Shaping an antibody interface against ArdA

The starting design is an antibody Fv that sits on the antirestriction protein ArdA, from Gammaproteobacteria, mainly through its heavy chain (HC), with help from its light chain (LC). Every structure and change in binding described here is a prediction, not a measurement.

Target sequence: IHYEEYFLTDYESSIDGLSSYISEYSLLDELNELASRLAMLSPDEIDLYQAAIEIGSSTSSIHDLIHLADNLDSFQQLAGVNNEYDLGYYWIEESGCYDFAQLSHISHYFDYERYGRDVCLEQGGIFHSGGYVYHTGG

Starting design: VH: EVQLVQSGAEVKKPGSSVKVSCKASGGIFRIQVFSWVRQAPGQGLEWMGAIAPFLGITNYAQKFQGRVTITADESTSTAYMELSSLRSEDTAVYYCARSGPSEFQLIYWGQGTLVTVSS VL: NFMLTQPHSVSESPGKTVTISCTRSSGKFKKVHVQWYQQRPGSAPTTVIYEANNRPSGVPDRFSGSIDSSSNSASLTISGLKTEDEADYYCQSYDKSIYELIFGGGTKLTVL

The two are predicted to dock like this:
Amino acid sequence: IHYEEYFLTDYESSIDGLSSYISEYSLLDELNELASRLAMLSPDEIDLYQAAIEIGSSTSSIHDLIHLADNLDSFQQLAGVNNEYDLGYYWIEESGCYDFAQLSHISHYFDYERYGRDVCLEQGGIFHSGGYVYHTGG
Amino acid sequence: EVQLVQSGAEVKKPGSSVKVSCKASGGIFRIQVFSWVRQAPGQGLEWMGAIAPFLGITNYAQKFQGRVTITADESTSTAYMELSSLRSEDTAVYYCARSGPSEFQLIYWGQGTLVTVSS
Amino acid sequence: NFMLTQPHSVSESPGKTVTISCTRSSGKFKKVHVQWYQQRPGSAPTTVIYEANNRPSGVPDRFSGSIDSSSNSASLTISGLKTEDEADYYCQSYDKSIYELIFGGGTKLTVL
Repeated sequence: IHYEEYFLTDYESSIDGLSSYISEYSLLDELNELASRLAMLSPDEIDLYQAAIEIGSSTSSIHDLIHLADNLDSFQQLAGVNNEYDLGYYWIEESGCYDFAQLSHISHYFDYERYGRDVCLEQGGIFHSGGYVYHTGG
Repeated sequence: EVQLVQSGAEVKKPGSSVKVSCKASGGIFRIQVFSWVRQAPGQGLEWMGAIAPFLGITNYAQKFQGRVTITADESTSTAYMELSSLRSEDTAVYYCARSGPSEFQLIYWGQGTLVTVSS
Repeated sequence: NFMLTQPHSVSESPGKTVTISCTRSSGKFKKVHVQWYQQRPGSAPTTVIYEANNRPSGVPDRFSGSIDSSSNSASLTISGLKTEDEADYYCQSYDKSIYELIFGGGTKLTVL
């Protein structure tokens, strides 16, 4: 019992927002499983996990948090994408998602910030310390 | 929820034109990519072209270049495909499709519009 | 320009596994350009695989996709076949030299 309490306390201080899901009525088995999953994450994966919690997708219980730790590959993190302009530029110029013949002729006049704002609204993503994060999977 | 609702079936004479509409709902229209794909009776799928409304640019399949015009109206969230100089070989079901994250994947499909070209 | 070649038809029994091939005549497949569509009679196509091996939400995990660079082919694999899987299946790729989406000729799957 003391072992499990210490383990969760260590993770509560390192993962923003985690404490709001933990209560004294949480099943001990679920808490131990969550702690086991979190111990396997690298520092970069912890950053992604925090961003995913902030997005708020599938985060209503400890069970959801365990599934989130197993499903970080359903989120994409775009390092160096820190604002709406960067996001618009990334999708149009760097992602490989668009290959229109005329695009190179208009790129100098393109409103990347406006495009990026609409993409951010569409994706429901967030800008955080590691870049832009959004949910890719359905 | 993404939905694509197309205009109704049409019967056309050879040499005329047809304009099929595709009303989109769900998501932000101007950042989407819309493709048109047709299917003649008993035949496979054939890509006709695509439009990126925010960019105001199109790609057309070479086979249809000069006969097809694809447009979009942001104010009504509607994409259009117009095919001119119709022939009997143009009898087909015409589909609009909206891309997913990239222009290459046709994730959302309209119900299709039968265009019959007969004398 | 390249063509995508699919077998005209394949058949297999319920519960078994079928693989539908899609062979590209020149150039290499790029994962992000490879899609698979299912079309039941009288219906619009639906996407069952995107970007070579990803399933859209709602597509059963018995559908899977792959690319084999040694044979320059993409494959759709359907395990645990059900009668509801009887449909036409189309692969699709992208020809960058002409900016066109290219469909394979389609494969009719019969479940006997």

Numbering is sequential along each chain. CDR-H1 lies against the target helix bearing Asp118 and Glu122, while CDR-H2 covers a hydrophobic patch around target Phe100, Leu103 and Phe110. CDR-H3 and CDR-L3 meet the target loop containing Cys97, Tyr98 and Asp99. Each variant is made from, and compared with, the best design so far, called the incumbent.

What happens with HC p.Thr58Ala, in CDR-H2? Computed binding is essentially unchanged, and the incumbent stays. Threonine and alanine both only graze target Phe100, so the smaller side chain probably gives up little.

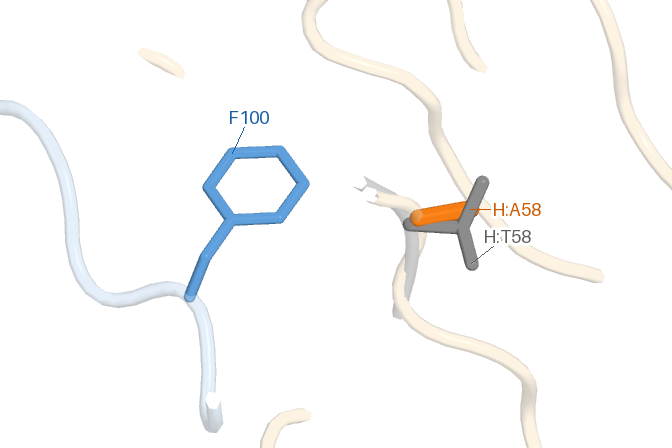
HC p.Thr58Ala beside target Phe100, with the old side chain gray, the new one orange and target residues blue. Dashes in these pictures mark polar contacts in a single prediction; the description keeps to bonds found in a majority of the models.

How does HC p.Ile28Phe fare in CDR-H1? The calculation disfavors it. Either residue rests against target Asp118 and Leu121 and makes a backbone hydrogen bond to Glu122. HC Phe54 changes some partners, but the contacts offer no clear explanation.

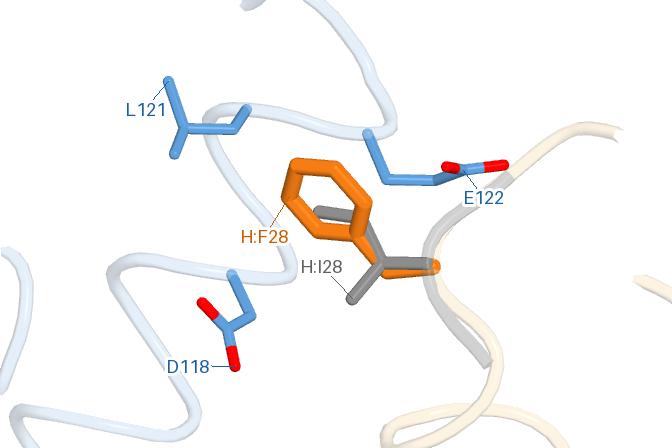
HC p.Ile28Phe with target Asp118, Leu121 and Glu122.

What about HC p.Ile31Glu, in the same loop? Computed binding goes down sharply. Isoleucine nestles among target Tyr115, Asp118, Val119 and Glu122, whereas the glutamate variant cannot be placed reliably. A likely reason is that a negative charge replaces hydrophobic packing next to acidic side chains.

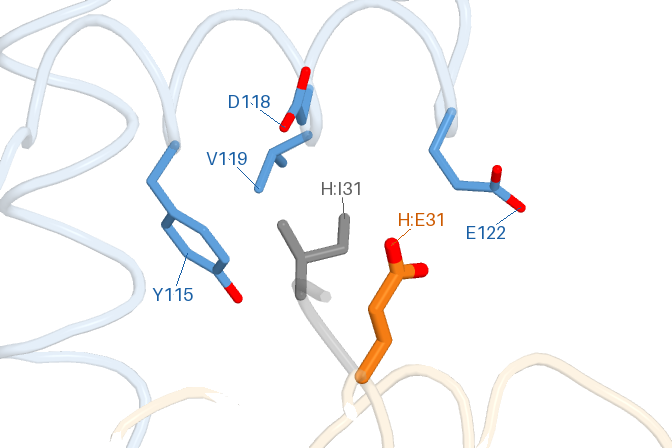
HC p.Ile31Glu with target Tyr115, Asp118, Val119 and Glu122.

What does HC p.Pro101Leu do in CDR-H3? Computed binding goes up, and this variant becomes the incumbent. Proline only skims target Trp91 and Cys97. Leucine settles against target Trp91, Val119 and Gln123 and makes a backbone hydrogen bond to Tyr98, although HC Val33 loses that tyrosine. Both the longer hydrophobic reach and a backbone freed from proline's ring may contribute.

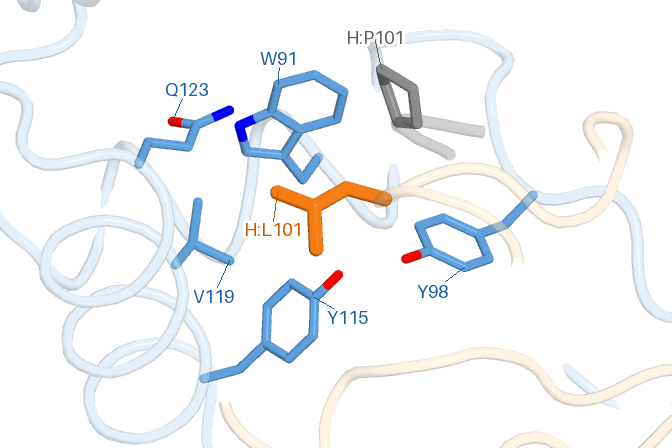
HC p.Pro101Leu with target Trp91, Tyr98, Tyr115, Val119 and Gln123.

What comes of adding a hydroxyl in CDR-H1 with HC p.Phe34Tyr? The calculation shows no real preference, so phenylalanine stays. Neither ring keeps a steady contact with the target.

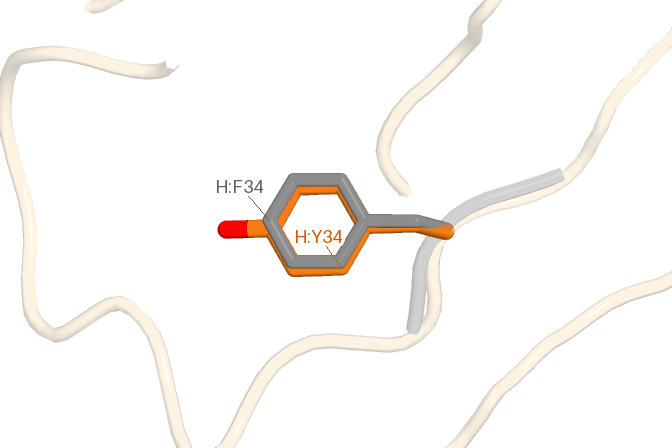
HC p.Phe34Tyr, with no target residue near enough to draw.

How do HC p.Arg98Tyr and p.Glu103Tyr fare together in CDR-H3? The pair is computed to be unfavorable. The salt bridge from HC Arg98 to target Glu122 gives way to a glancing touch. HC Tyr103 keeps the backbone pairing with target Cys97 but lacks glutamate's hydrogen bonds to the backbone of Asp99 and Phe100. HC Gln32 and Leu101 lose hydrogen bonds too. These polar losses plausibly matter, though neither substitution can be blamed alone.

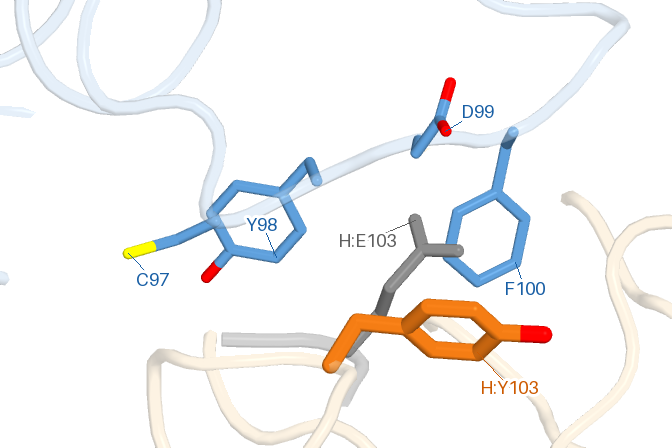
HC p.Glu103Tyr with target Cys97, Tyr98, Asp99 and Phe100.

And HC p.Phe104Ile, one position along? This variant is expected to be a weaker binder. Phenylalanine spans target Cys97 and Asp99, while isoleucine holds only Cys97, and HC Leu101 also loses target Trp91. The broad ring may cover this loop better than a branched side chain.

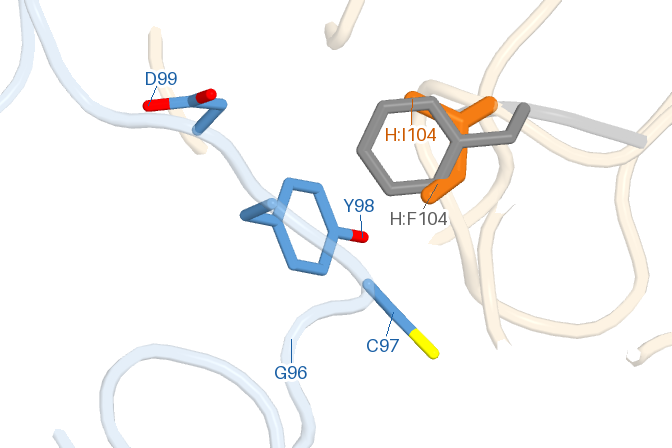
HC p.Phe104Ile with target Gly96, Cys97, Tyr98 and Asp99.

What does HC p.Glu103Ala do on its own? Computed binding goes down. The backbone pairing with target Cys97 survives, but the hydrogen bonds to the Asp99 and Phe100 backbone disappear, as does packing against Tyr98 and Asp99. LC Tyr94 also loses a hydrogen bond to target Asp99. Glutamate probably suits this loop because its carboxylate can accept hydrogen bonds from backbone amides.

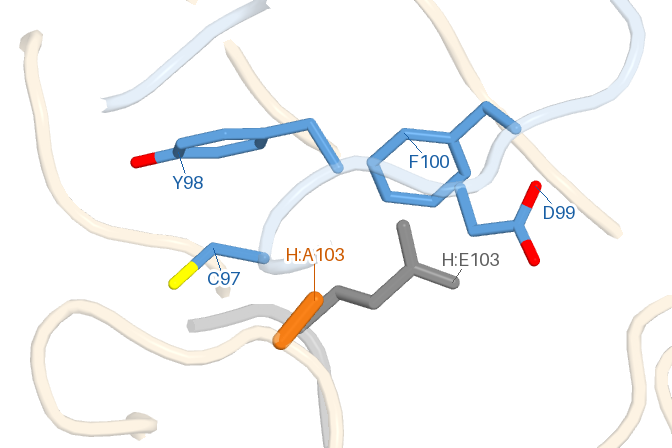
HC p.Glu103Ala with target Cys97, Tyr98, Asp99 and Phe100.

What if HC p.Ile28Val in CDR-H1 accompanies HC p.Ser102Asn in CDR-H3? The combination is disfavored by the calculation. Valine retains target Asp118 and Leu121 and adds packing against Glu122, while asparagine lies against target Cys97 as serine does. These contacts do not account for the decline.

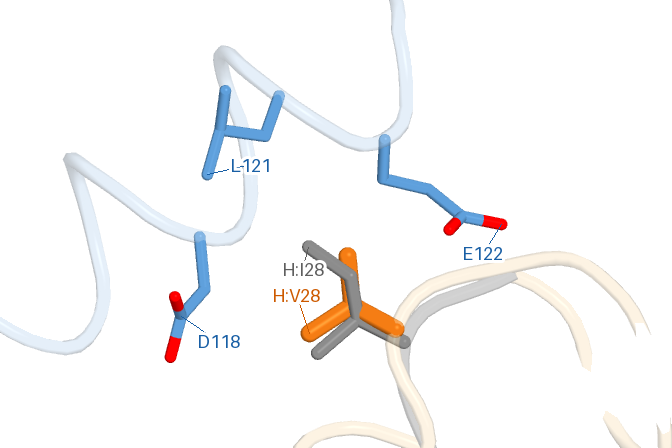
HC p.Ile28Val with target Asp118, Leu121 and Glu122.

How does CDR-H3 respond to HC p.Leu101Val with p.Ser102Thr? A weaker binder is expected. Valine keeps target Trp91 but loses Val119, Gln123 and the backbone hydrogen bond to Tyr98, while threonine still meets target Cys97. Valine's shorter reach is a plausible cause, though the pairing leaves that unproven.

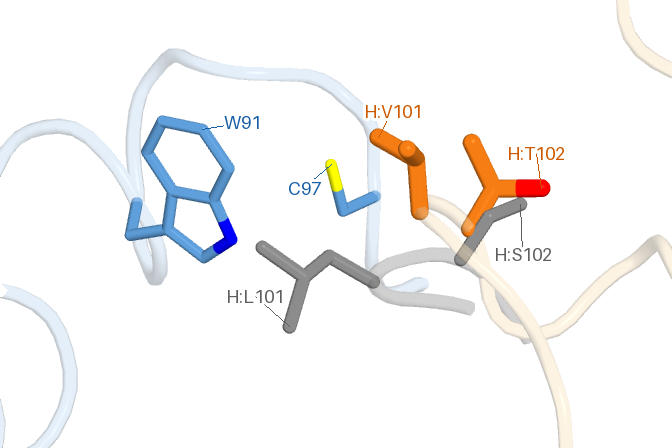
HC p.Leu101Val and p.Ser102Thr with target Trp91 and Cys97, the old binder laid onto the new pose.

Back in CDR-H2, what about HC p.Thr58Asn? Computed binding stays about level, and the incumbent stands. Threonine brushes target Gln102 and asparagine has no steady partner, consistent with a peripheral position. A new hydrogen bond from LC Tyr50 to the backbone of target Thr136 brings no evident gain.

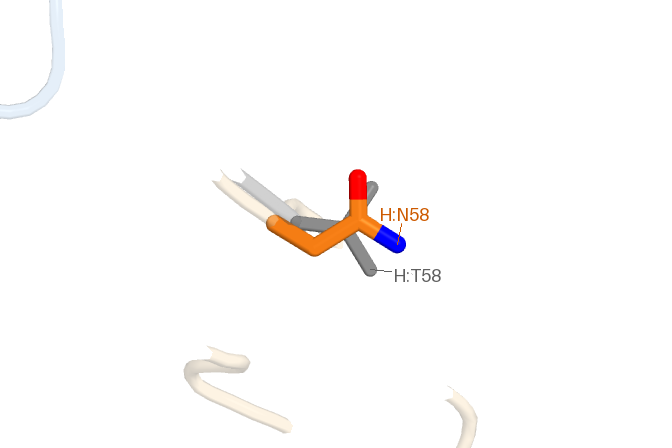
HC p.Thr58Asn, with no target residue near enough to draw.

What follows from LC p.Tyr99Ser, in CDR-L3? The calculation is roughly indifferent, so tyrosine remains. Its ring leans on target Asp99 and Ala101, whereas serine scarcely reaches Asp99 and Gln102. That packing apparently contributes little.

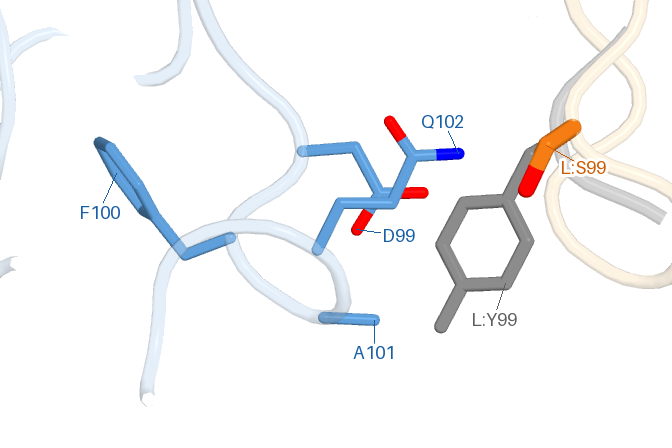
LC p.Tyr99Ser with target Asp99, Phe100, Ala101 and Gln102.

What if HC p.Gln32Tyr in CDR-H1 joins HC p.Leu55Phe in CDR-H2? The calculation favors the pair, and both enter the incumbent. Tyrosine preserves the hydrogen bond to target Glu122 and adds packing against it. Phenylalanine keeps target Phe100, Leu103 and Phe110, gives up Ile106, and gains Ile92, Tyr98 and Tyr115. The added ring surface may outweigh losses elsewhere, including the salt bridge from HC Arg98 to target Glu122, but the credit cannot be divided.

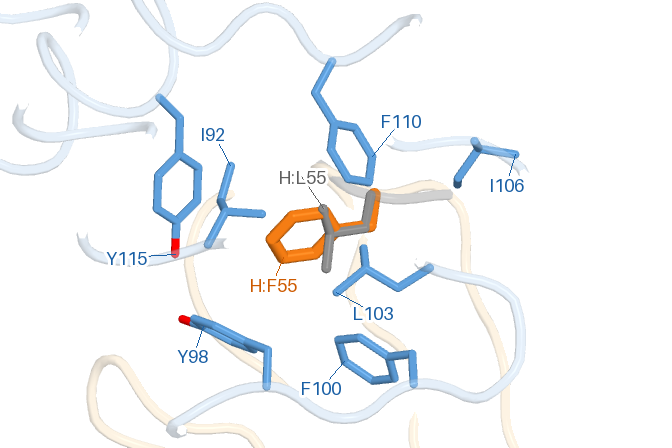
HC p.Leu55Phe with target Ile92, Tyr98, Phe100, Leu103, Ile106, Phe110 and Tyr115.

Where do HC p.Arg30Glu in CDR-H1 and HC p.Ser102Tyr in CDR-H3 lead? Together they are computed to be strongly unfavorable. Arginine, although near target Arg114, forms a salt bridge with Asp118, and glutamate instead confronts that aspartate with a like charge. Tyrosine extends serine's contact with target Cys97 to Trp91 and Gly96, while HC Leu101 loses target Val119. Repulsion, crowding in CDR-H3 or both could be responsible.

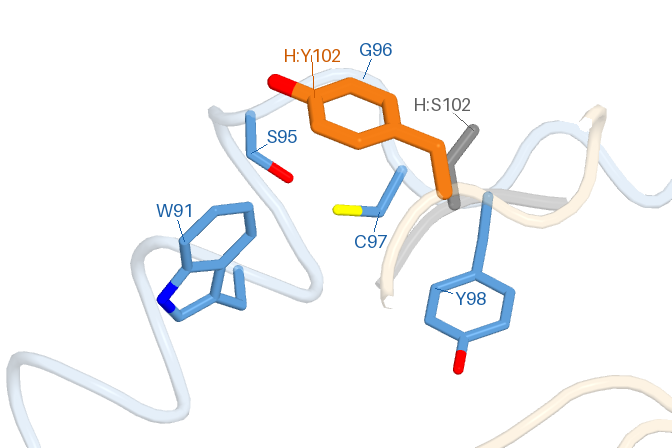
HC p.Ser102Tyr with target Trp91, Ser95, Gly96, Cys97 and Tyr98.

How does HC p.Ala52Lys play out in CDR-H2? The variant is expected to be a stronger binder and becomes the incumbent. Alanine's packing against target Phe100 is exchanged for a hydrogen bond to Gln102, a polar partner suited to lysine's long reach and terminal amine. That bond may explain the gain, though contacts also shift across CDR-H1 and CDR-H2.

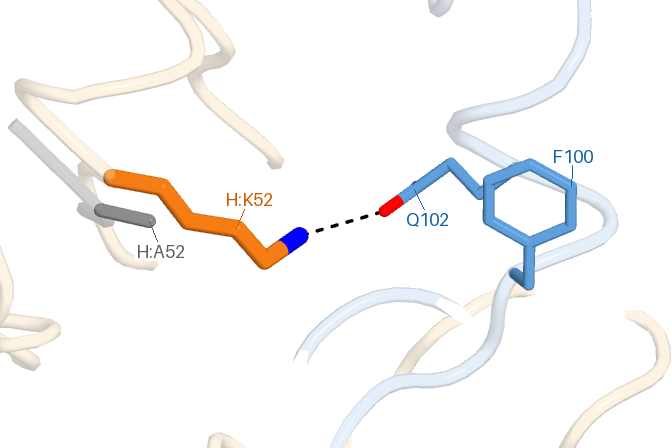
HC p.Ala52Lys with target Phe100 and Gln102.

What about HC p.Ser102Asn with p.Glu103Met, in CDR-H3? Computed binding goes down, so neither is kept. Asparagine loses the hydrogen bond that serine now makes to the target Cys97 backbone. Methionine retains the backbone pairing with target Cys97 and packing against Tyr98, but loses the bond to the Asp99 backbone. Either polar loss could contribute.

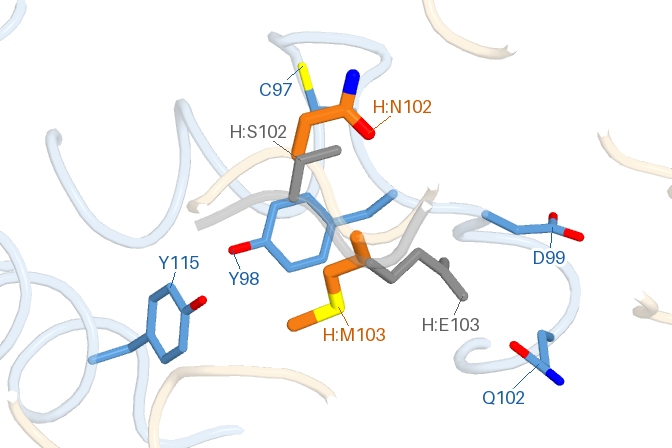
HC p.Ser102Asn and p.Glu103Met with target Cys97, Tyr98, Asp99, Gln102 and Tyr115.

The best design overall carries HC p.Gln32Tyr, p.Ala52Lys, p.Leu55Phe and p.Pro101Leu. It is expected to be a much stronger binder than the starting design, and its interface is predicted with confidence.

Final design: VH: EVQLVQSGAEVKKPGSSVKVSCKASGGIFRIYVFSWVRQAPGQGLEWMGAIKPFFGITNYAQKFQGRVTITADESTSTAYMELSSLRSEDTAVYYCARSGLSEFQLIYWGQGTLVTVSS VL: NFMLTQPHSVSESPGKTVTISCTRSSGKFKKVHVQWYQQRPGSAPTTVIYEANNRPSGVPDRFSGSIDSSSNSASLTISGLKTEDEADYYCQSYDKSIYELIFGGGTKLTVL

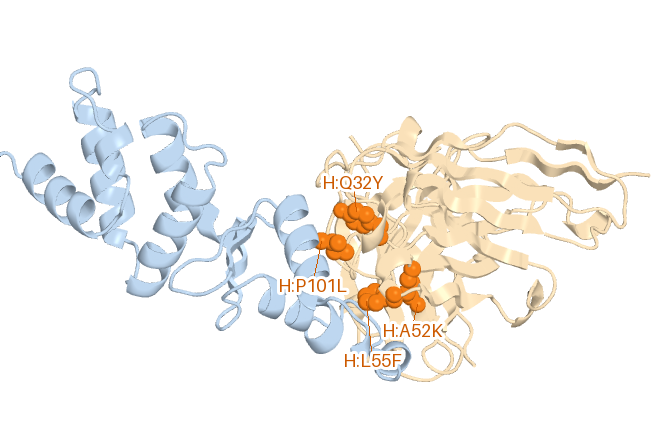
The final complex, with the target pale blue, the binder pale orange and side chains that differ from the start as orange spheres.

What, then, does ArdA want from a binder? Along its acidic helix, the predictions favor hydrophobic HC Ile31 and Ile28, with positive HC Arg30 facing target Asp118 and HC Leu101 reaching target Trp91, Val119 and Gln123. They favor aromatic HC Tyr32 and Phe55, tested only together, against target Glu122 and the hydrophobic patch respectively, and a long hydrogen bond donor, HC Lys52, for target Gln102. At the target loop from Cys97 to Asp99, they favor the carboxylate of HC Glu103 and the ring of HC Phe104. Small, polar HC Ser102 is the cautious choice, though it is never changed alone.

The predictions argue against new negative charge near target Asp118, phenylalanine at HC position 28, and side chains that surrender the loop's hydrogen bonds or packing. HC positions 34 and 58 and LC position 99 tolerate the substitutions tried, but offer no computed gain.